# Building a Binder for the Phosphatase SixA, Residue by Residue

## How the starting design sits

The target is the phosphohistidine phosphatase SixA from Motiliproteus, an enzyme that removes phosphate from histidine; the sequence shown may be one domain of it. The binder is a 76-residue helical miniprotein. Structures and binding changes alike are a computational model's predictions, not observations.

Target sequence: MSLQLLLMRHGEAAFSSPDEMRELTQRGREHTLQVSRECLDSLAGIDRVYVSPYLRAKQTLQLIGSLAELPAAETYAGLTPDSDIDALIEWLQPQQGKVLLVAHNPLLSRLLSQLLGDSGHYGFDTSTMAQLTMPLAASGCAELDWIKYPR

Starting binder sequence: SVDFEELSADELKKLSNALVDRLAKEDPKMTPANAAYYRSVLSRNLTQEQALKVLFDIIDDYGAYDAAVEEYERLQ

In the modelled complex, helices 2 and 3 of the binder supply most of the contacts. On helix 2, Asn34, Tyr37 and Tyr38 gather around the target's Pro106, with Asn34 also reaching Pro81 and Arg110. On helix 3, the acidic residues Asp57 and Asp61 face the target's Arg9, close to His10 and Asn105. Nearby loops add to the edges: Lys29 pairs with the target's Asp19, and Arg44 reaches Ser119.

Each design below makes one replacement in the template, meaning the best design so far. A replacement is carried forward only if it is predicted to improve on that template.

## The loop before helix 2, and helix 4

The first design carries P28Q. Pro28 sits in the loop before helix 2, where it only grazes the target's Asp82. The interaction between the target and the P28Q variant suffers badly, the model predicts, so the template stays as it is. Gln28 finds no lasting contact. Its neighbor Lys29 loses its packing against the target's Tyr54, Pro81 and Asp82, although Asn34 and Tyr62 gain hydrogen bonds to Asp82. Perhaps the more flexible glutamine holds this loop less firmly than proline does.

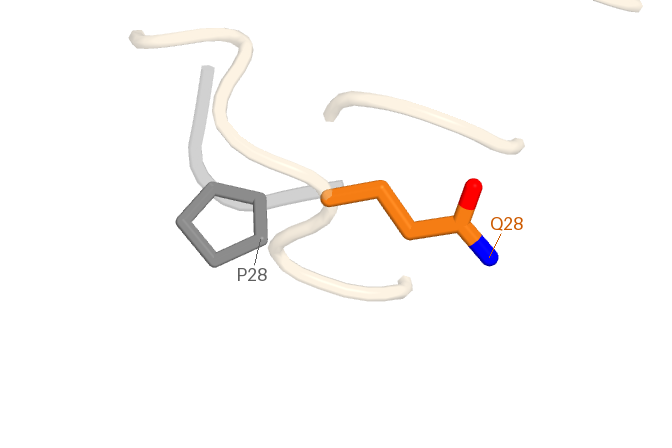
Close-up of P28Q, with the old side chain gray and the new one orange; no target residue is close enough to be drawn. In every panel, a dashed line is a polar contact in that particular model; only those that persist from model to model count as bonds in the text.

The next design carries A67P, on helix 4. Ala67 has no lasting contact with the target. Set against the template, A67P is predicted to be better, and it joins the template. Pro67 does not touch the target either, and the one change at the interface is a loss: Tyr37 no longer packs against the target's Ser109. The contacts do not explain this gain.

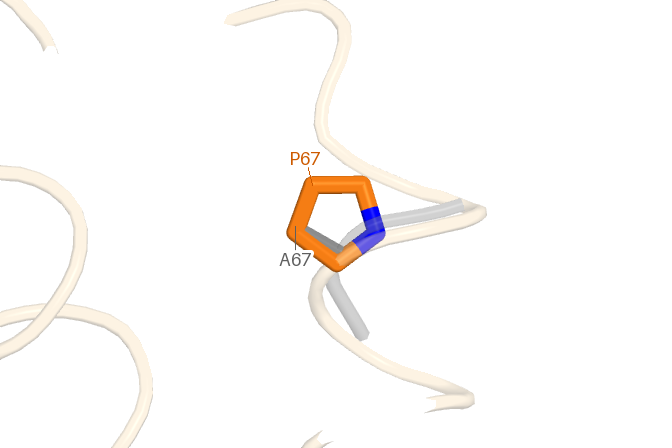
Close-up of A67P, with no target residue close enough to be drawn.

## Helix 2, beside Pro81 and Arg110

Now comes N34R. On helix 2, the side chain of Asn34 hydrogen-bonds to the backbone of the target's Pro81 and to Arg110, and it rests against Pro106. If the binder is given N34R, it will likely bind the target far worse, and the template is unchanged. The model offers no trustworthy placement for this variant, so its new contacts cannot be read. One likely problem is that arginine is larger than asparagine and brings a positive charge close to the target's Arg110.

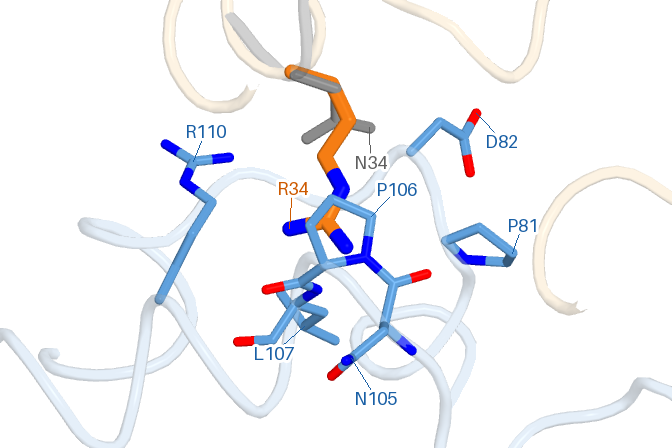
Close-up of N34R, laid onto the earlier design's pose, with the target's Pro81, Asp82, Asn105, Pro106, Leu107 and Arg110.

N34Y tries an aromatic side chain in place of the same asparagine, with the same three partners at stake. Carrying N34Y, the binder is probably much weaker than the template, which stays put. Again the predicted pose is too uncertain to interpret. Tyrosine can still hydrogen-bond, but its bulky ring may not fit where the compact amide did.

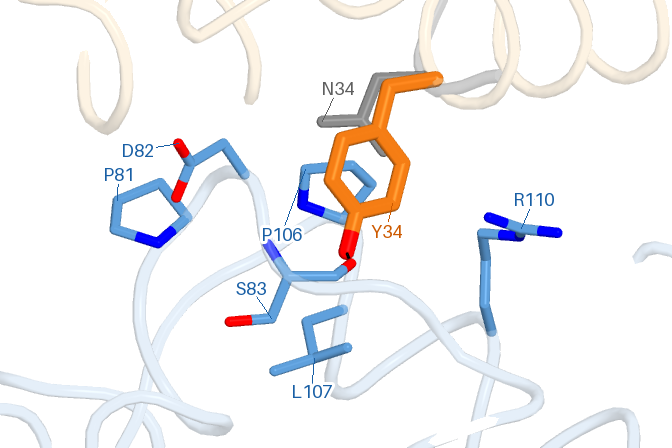
Close-up of N34Y, with the target's Pro81, Asp82, Ser83, Pro106, Leu107 and Arg110.

N34S goes the other way, to a small polar side chain. The variant is built from the template, where Asn34 still holds Pro81, Pro106 and Arg110. Toward the target, it is predicted to be by far the weaker binder, and it is not kept. No dependable pose emerges here either. Serine is polar but shorter than asparagine, so it probably cannot serve the same set of partners.

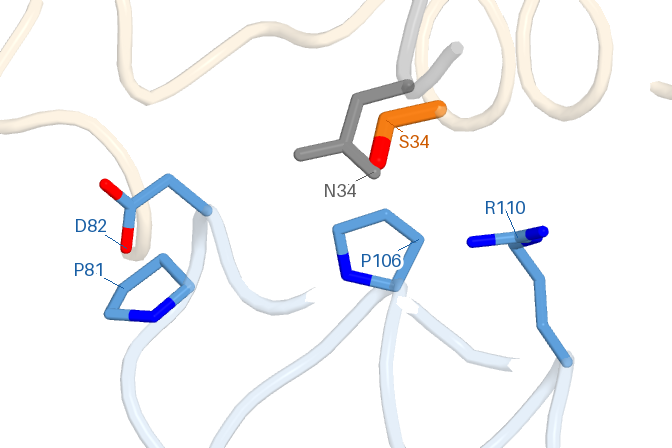
Close-up of N34S, with the target's Pro81, Asp82, Pro106 and Arg110.

## The center: Asp57, Tyr37 and Ile59

D57Y alters helix 3. In the template, Asp57 forms a salt bridge with the target's Arg9, and it both hydrogen-bonds to and packs against Asn105. The interaction between the target and the D57Y variant is predicted to suffer severely, so Asp57 remains. The model does not settle on a pose it trusts. The likely cost is the negative charge, since neutral tyrosine cannot form a salt bridge with Arg9.

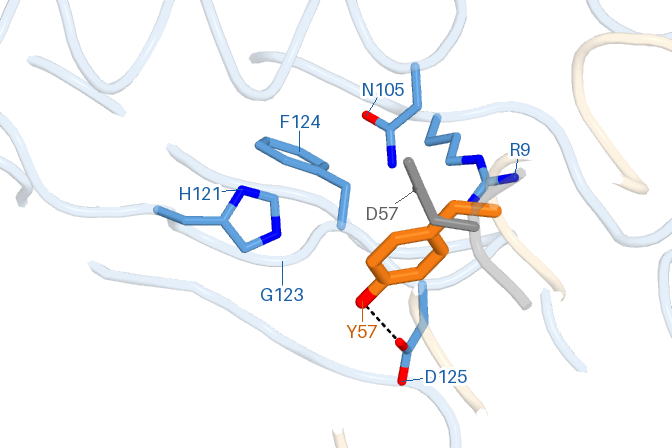
Close-up of D57Y, with the target's Arg9, Asn105, His121, Gly123, Phe124 and Asp125.

Y37S returns to helix 2. Tyr37 lies against the target's Pro106, Arg110 and His121, and hydrogen-bonds to His121. Compared with the template, Y37S is predicted to be far worse, and the template keeps its tyrosine. The variant's placement is too unsure to give contacts. Serine keeps a hydroxyl group but lacks the broad aromatic ring, which probably leaves much of this surface uncovered.

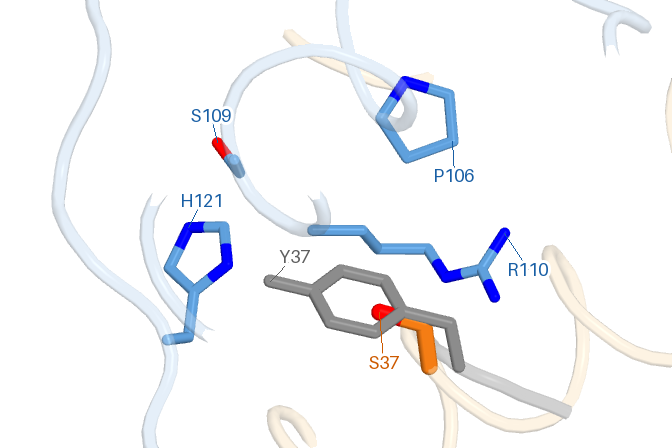
Close-up of Y37S, with the target's Pro106, Ser109, Arg110 and His121.

I59P is on helix 3, where Ile59 packs against the target's Phe15. If the binder is given I59P, it will likely bind the target worse, so the template does not change. Pro59 still meets Phe15, and Asp60 gains salt bridges with Arg9 and Arg22. On the other side of the ledger, Lys29 loses Pro81, while Asp61 loses its packing against His10 and its backbone hydrogen bond to Arg22. Proline fits poorly inside a helix, so the replacement may disturb the neighbors more than the contact it makes itself.

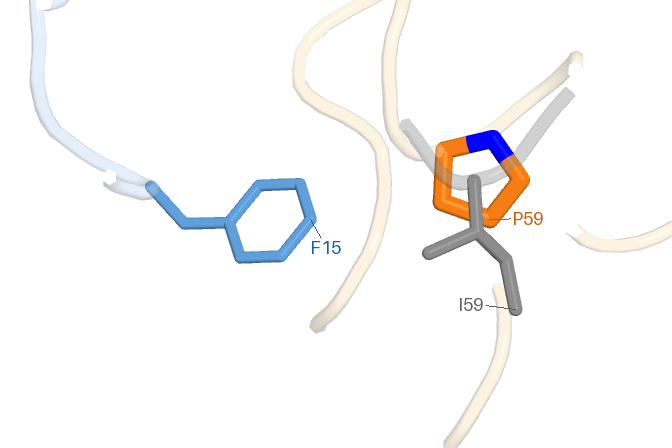
Close-up of I59P, with the target's Phe15.

## The loop beside Ser119

R44L changes the loop after helix 2, where the side chain of Arg44 hydrogen-bonds to the backbone of the target's Ser119. Carrying R44L, the binder is probably weaker than the template, and Arg44 is retained. Leu44 makes no lasting contact. A nonpolar side chain cannot replace the hydrogen bond, and it may suit this polar edge poorly.

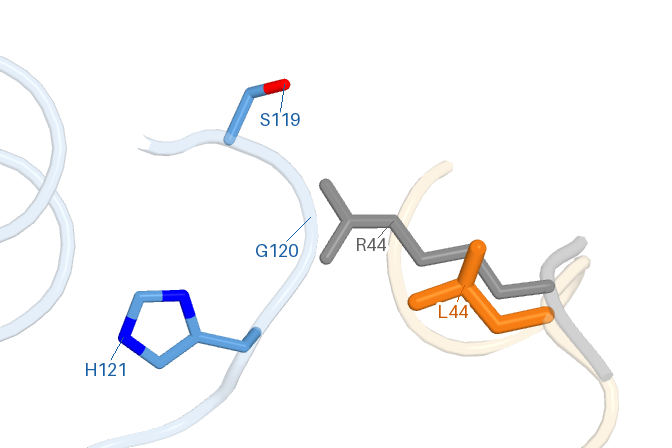
Close-up of R44L, with the target's Ser119, Gly120 and His121.

R44E puts a negative charge where Arg44 makes that same bond to Ser119. Built from the template, the R44E variant is predicted to be neither stronger nor weaker toward the target, and the template keeps arginine. Glu44 merely brushes Ser119. Losing the hydrogen bond is therefore not enough to explain the leucine result; a polar side chain of either charge seems tolerable here.

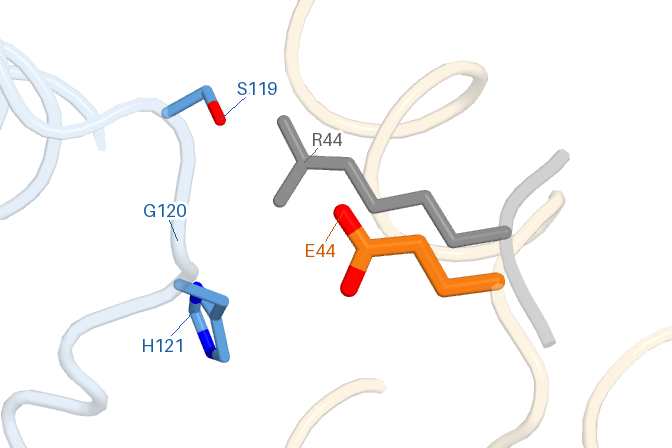
Close-up of R44E, with the target's Ser119, Gly120 and His121.

## Asn34 again, and the loop after helix 3

N34W brings the largest side chain to position 34, where asparagine still bonds to Pro81 and Arg110 and rests against Pro106. The interaction between the target and the N34W variant suffers greatly, by the model's prediction, and Asn34 stays. The pose is not reliable enough to describe. Tryptophan's bulk is a plausible obstacle, as tyrosine's may be.

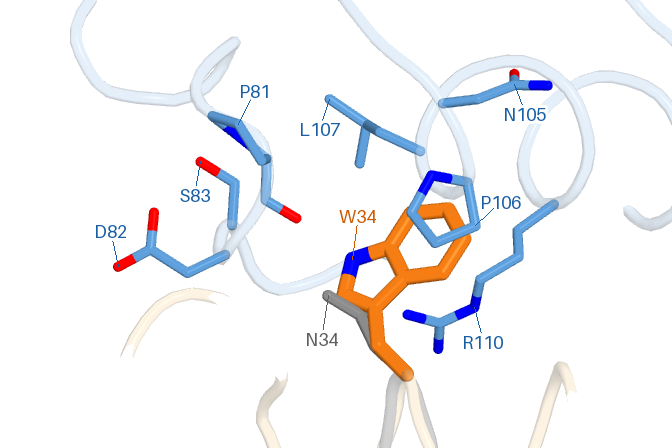
Close-up of N34W, laid onto the earlier design's pose, with the target's Pro81, Asp82, Ser83, Asn105, Pro106, Leu107 and Arg110.

G63N sits in the loop between helices 3 and 4, where Gly63 makes only passing contact with the target's Phe15 and Arg22. Measured against the template, G63N is predicted to be better, and it is carried forward. The side chain of Asn63 hydrogen-bonds to the backbone of Ser16 and to Arg22, and also packs against Arg22. In exchange, Tyr37 loses its hydrogen bond to His121, and Asp61 loses its backbone bond to Arg22. The gain probably comes from a polar side chain where glycine has none.

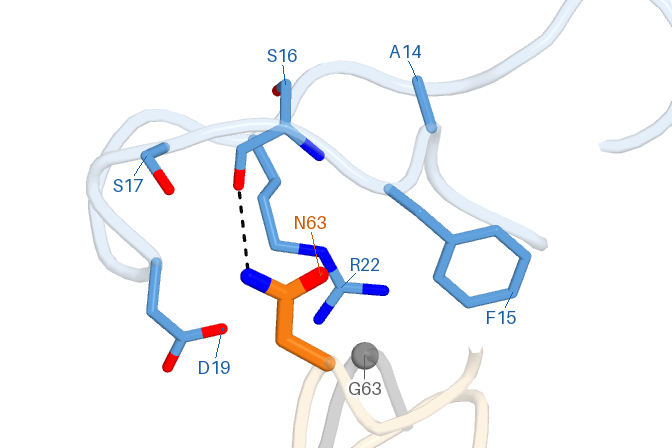
Close-up of G63N, with the target's Ala14, Phe15, Ser16, Ser17, Asp19 and Arg22.

## Tyr38 and the acid at position 61

Y38L replaces a helix 2 tyrosine that packs against the target's Pro106. If the binder is given Y38L, it will likely bind the target far worse, and the template is kept. Leu38 has no lasting contact. Asp60 gains salt bridges with Arg9 and Arg22, but Asp57 loses its packing against Asn105, Asp60 against Thr126, and Asp61 against His10. Leucine is greasy enough for a proline, but it is smaller and lacks the aromatic ring, which may be why it falls short.

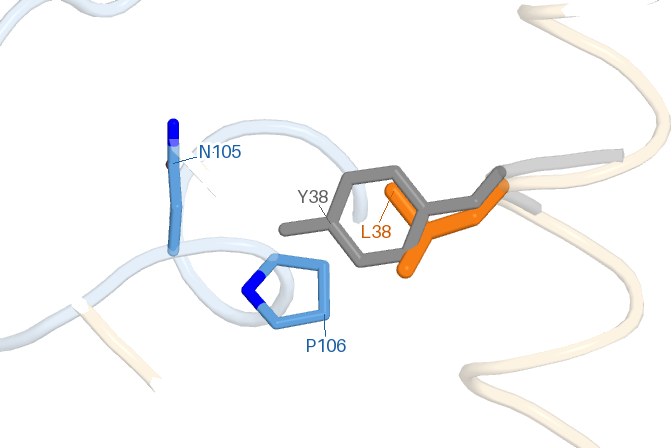
Close-up of Y38L, with the target's Asn105 and Pro106.

D61E changes one acid for another on helix 3. Asp61 forms a salt bridge with the target's Arg9, hydrogen-bonds to His10 and to the backbone of Asn105, and packs against both residues; its own backbone bonds to Arg56. Carrying D61E, the binder is probably stronger than the template, so Glu61 becomes part of it. Glu61 keeps all these contacts and adds a salt bridge with Arg56, plus a hydrogen bond to His104 and packing against it. Elsewhere, Tyr37 regains its bond to His121, while Arg44 loses one to His121 and Asn63 loses its bond to Arg22. Glutamate has the same charge but a longer side chain, which likely helps it reach more partners.

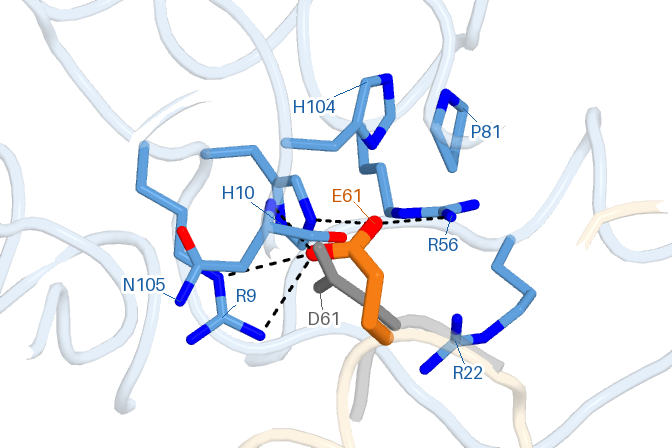
Close-up of D61E, with the target's Arg9, His10, Arg22, Arg56, Pro81, His104 and Asn105.

## Positions 63, 62 and 61 together

N63D revisits the loop after helix 3. Asn63 packs against the target's Phe15 and Arg22, and its side chain bonds to the backbone of Ser16. The variant is built from the template and, toward the target, is predicted to be the weaker binder, so Asn63 stays. Yet Asp63 shows the same contacts, which leaves the drop unexplained.

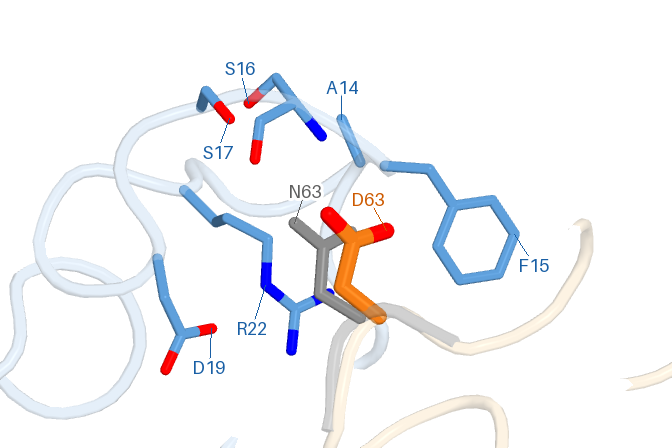
Close-up of N63D, with the target's Ala14, Phe15, Ser16, Ser17, Asp19 and Arg22.

Y62I replaces a tyrosine near the end of helix 3 that packs against the target's Pro106. The interaction between the target and the Y62I variant is predicted to suffer, and Tyr62 is retained. Ile62 leaves Pro106 and just skims Asp19; Asp57 loses its backbone bond to Arg9, and Asp60 its packing against Thr126. Isoleucine is nonpolar but has no aromatic ring, and that probably matters beside this proline.

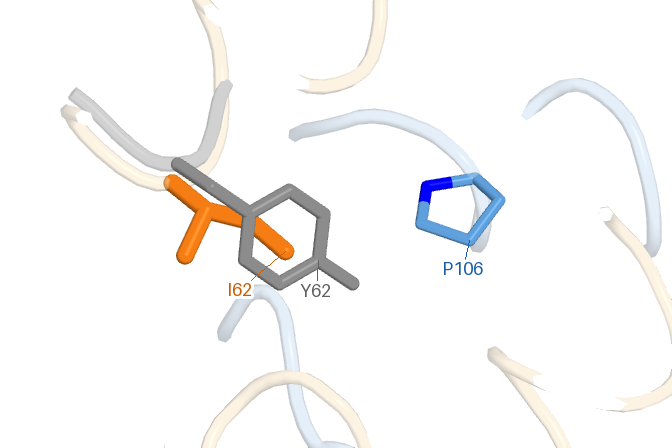
Close-up of Y62I, with the target's Pro106.

E61K reverses the charge at position 61, where Glu61 engages Arg9, Arg56, His10, His104 and Asn105. Relative to the template, E61K is predicted to be far worse, and Glu61 remains. The model gives no pose firm enough to read. A positive lysine would face two target arginines, so repulsion is the likely trouble.

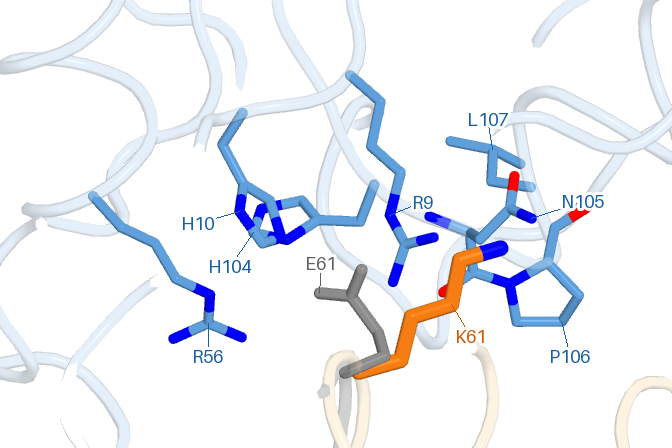
Close-up of E61K, laid onto the earlier design's pose, with the target's Arg9, His10, Arg56, His104, Asn105, Pro106 and Leu107.

## The final design and what this target wants

The best design carries A67P, G63N and D61E together, and is predicted to bind far better than the starting design.

Final binder sequence: SVDFEELSADELKKLSNALVDRLAKEDPKMTPANAAYYRSVLSRNLTQEQALKVLFDIIDEYNAYDPAVEEYERLQ

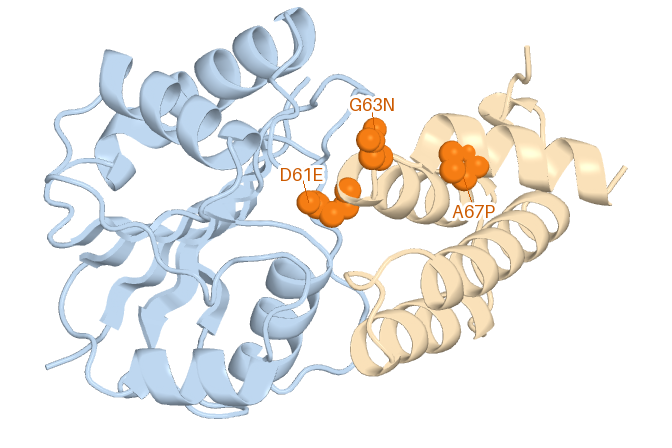
The whole final complex, with the target pale blue, the binder pale orange, and the side chains that differ from the start shown as orange spheres.

The predictions favor a negative charge on helix 3 facing the target's Arg9 and Arg56. Position 61 does best with glutamate, less well with aspartate and very poorly with lysine; position 57 wants its aspartate rather than tyrosine.

Around the target's Pro106, they favor tyrosine at positions 37, 38 and 62. Serine, leucine and isoleucine, each tried at one of these, all do worse. Position 34 wants asparagine itself: arginine, tyrosine, serine and tryptophan are all predicted to cost a great deal.

At the edges, position 63 favors asparagine over both glycine and aspartate, although the contacts do not explain aspartate's shortfall. Position 44 accepts arginine or glutamate but not leucine. Proline is favored at position 28 and disfavored at 59, inside helix 3. It also helps at position 67, away from the target, for reasons the contacts do not show.

What to avoid, then, is positive charge near the target's arginines, bulk at position 34, and the loss of an aromatic ring beside Pro106.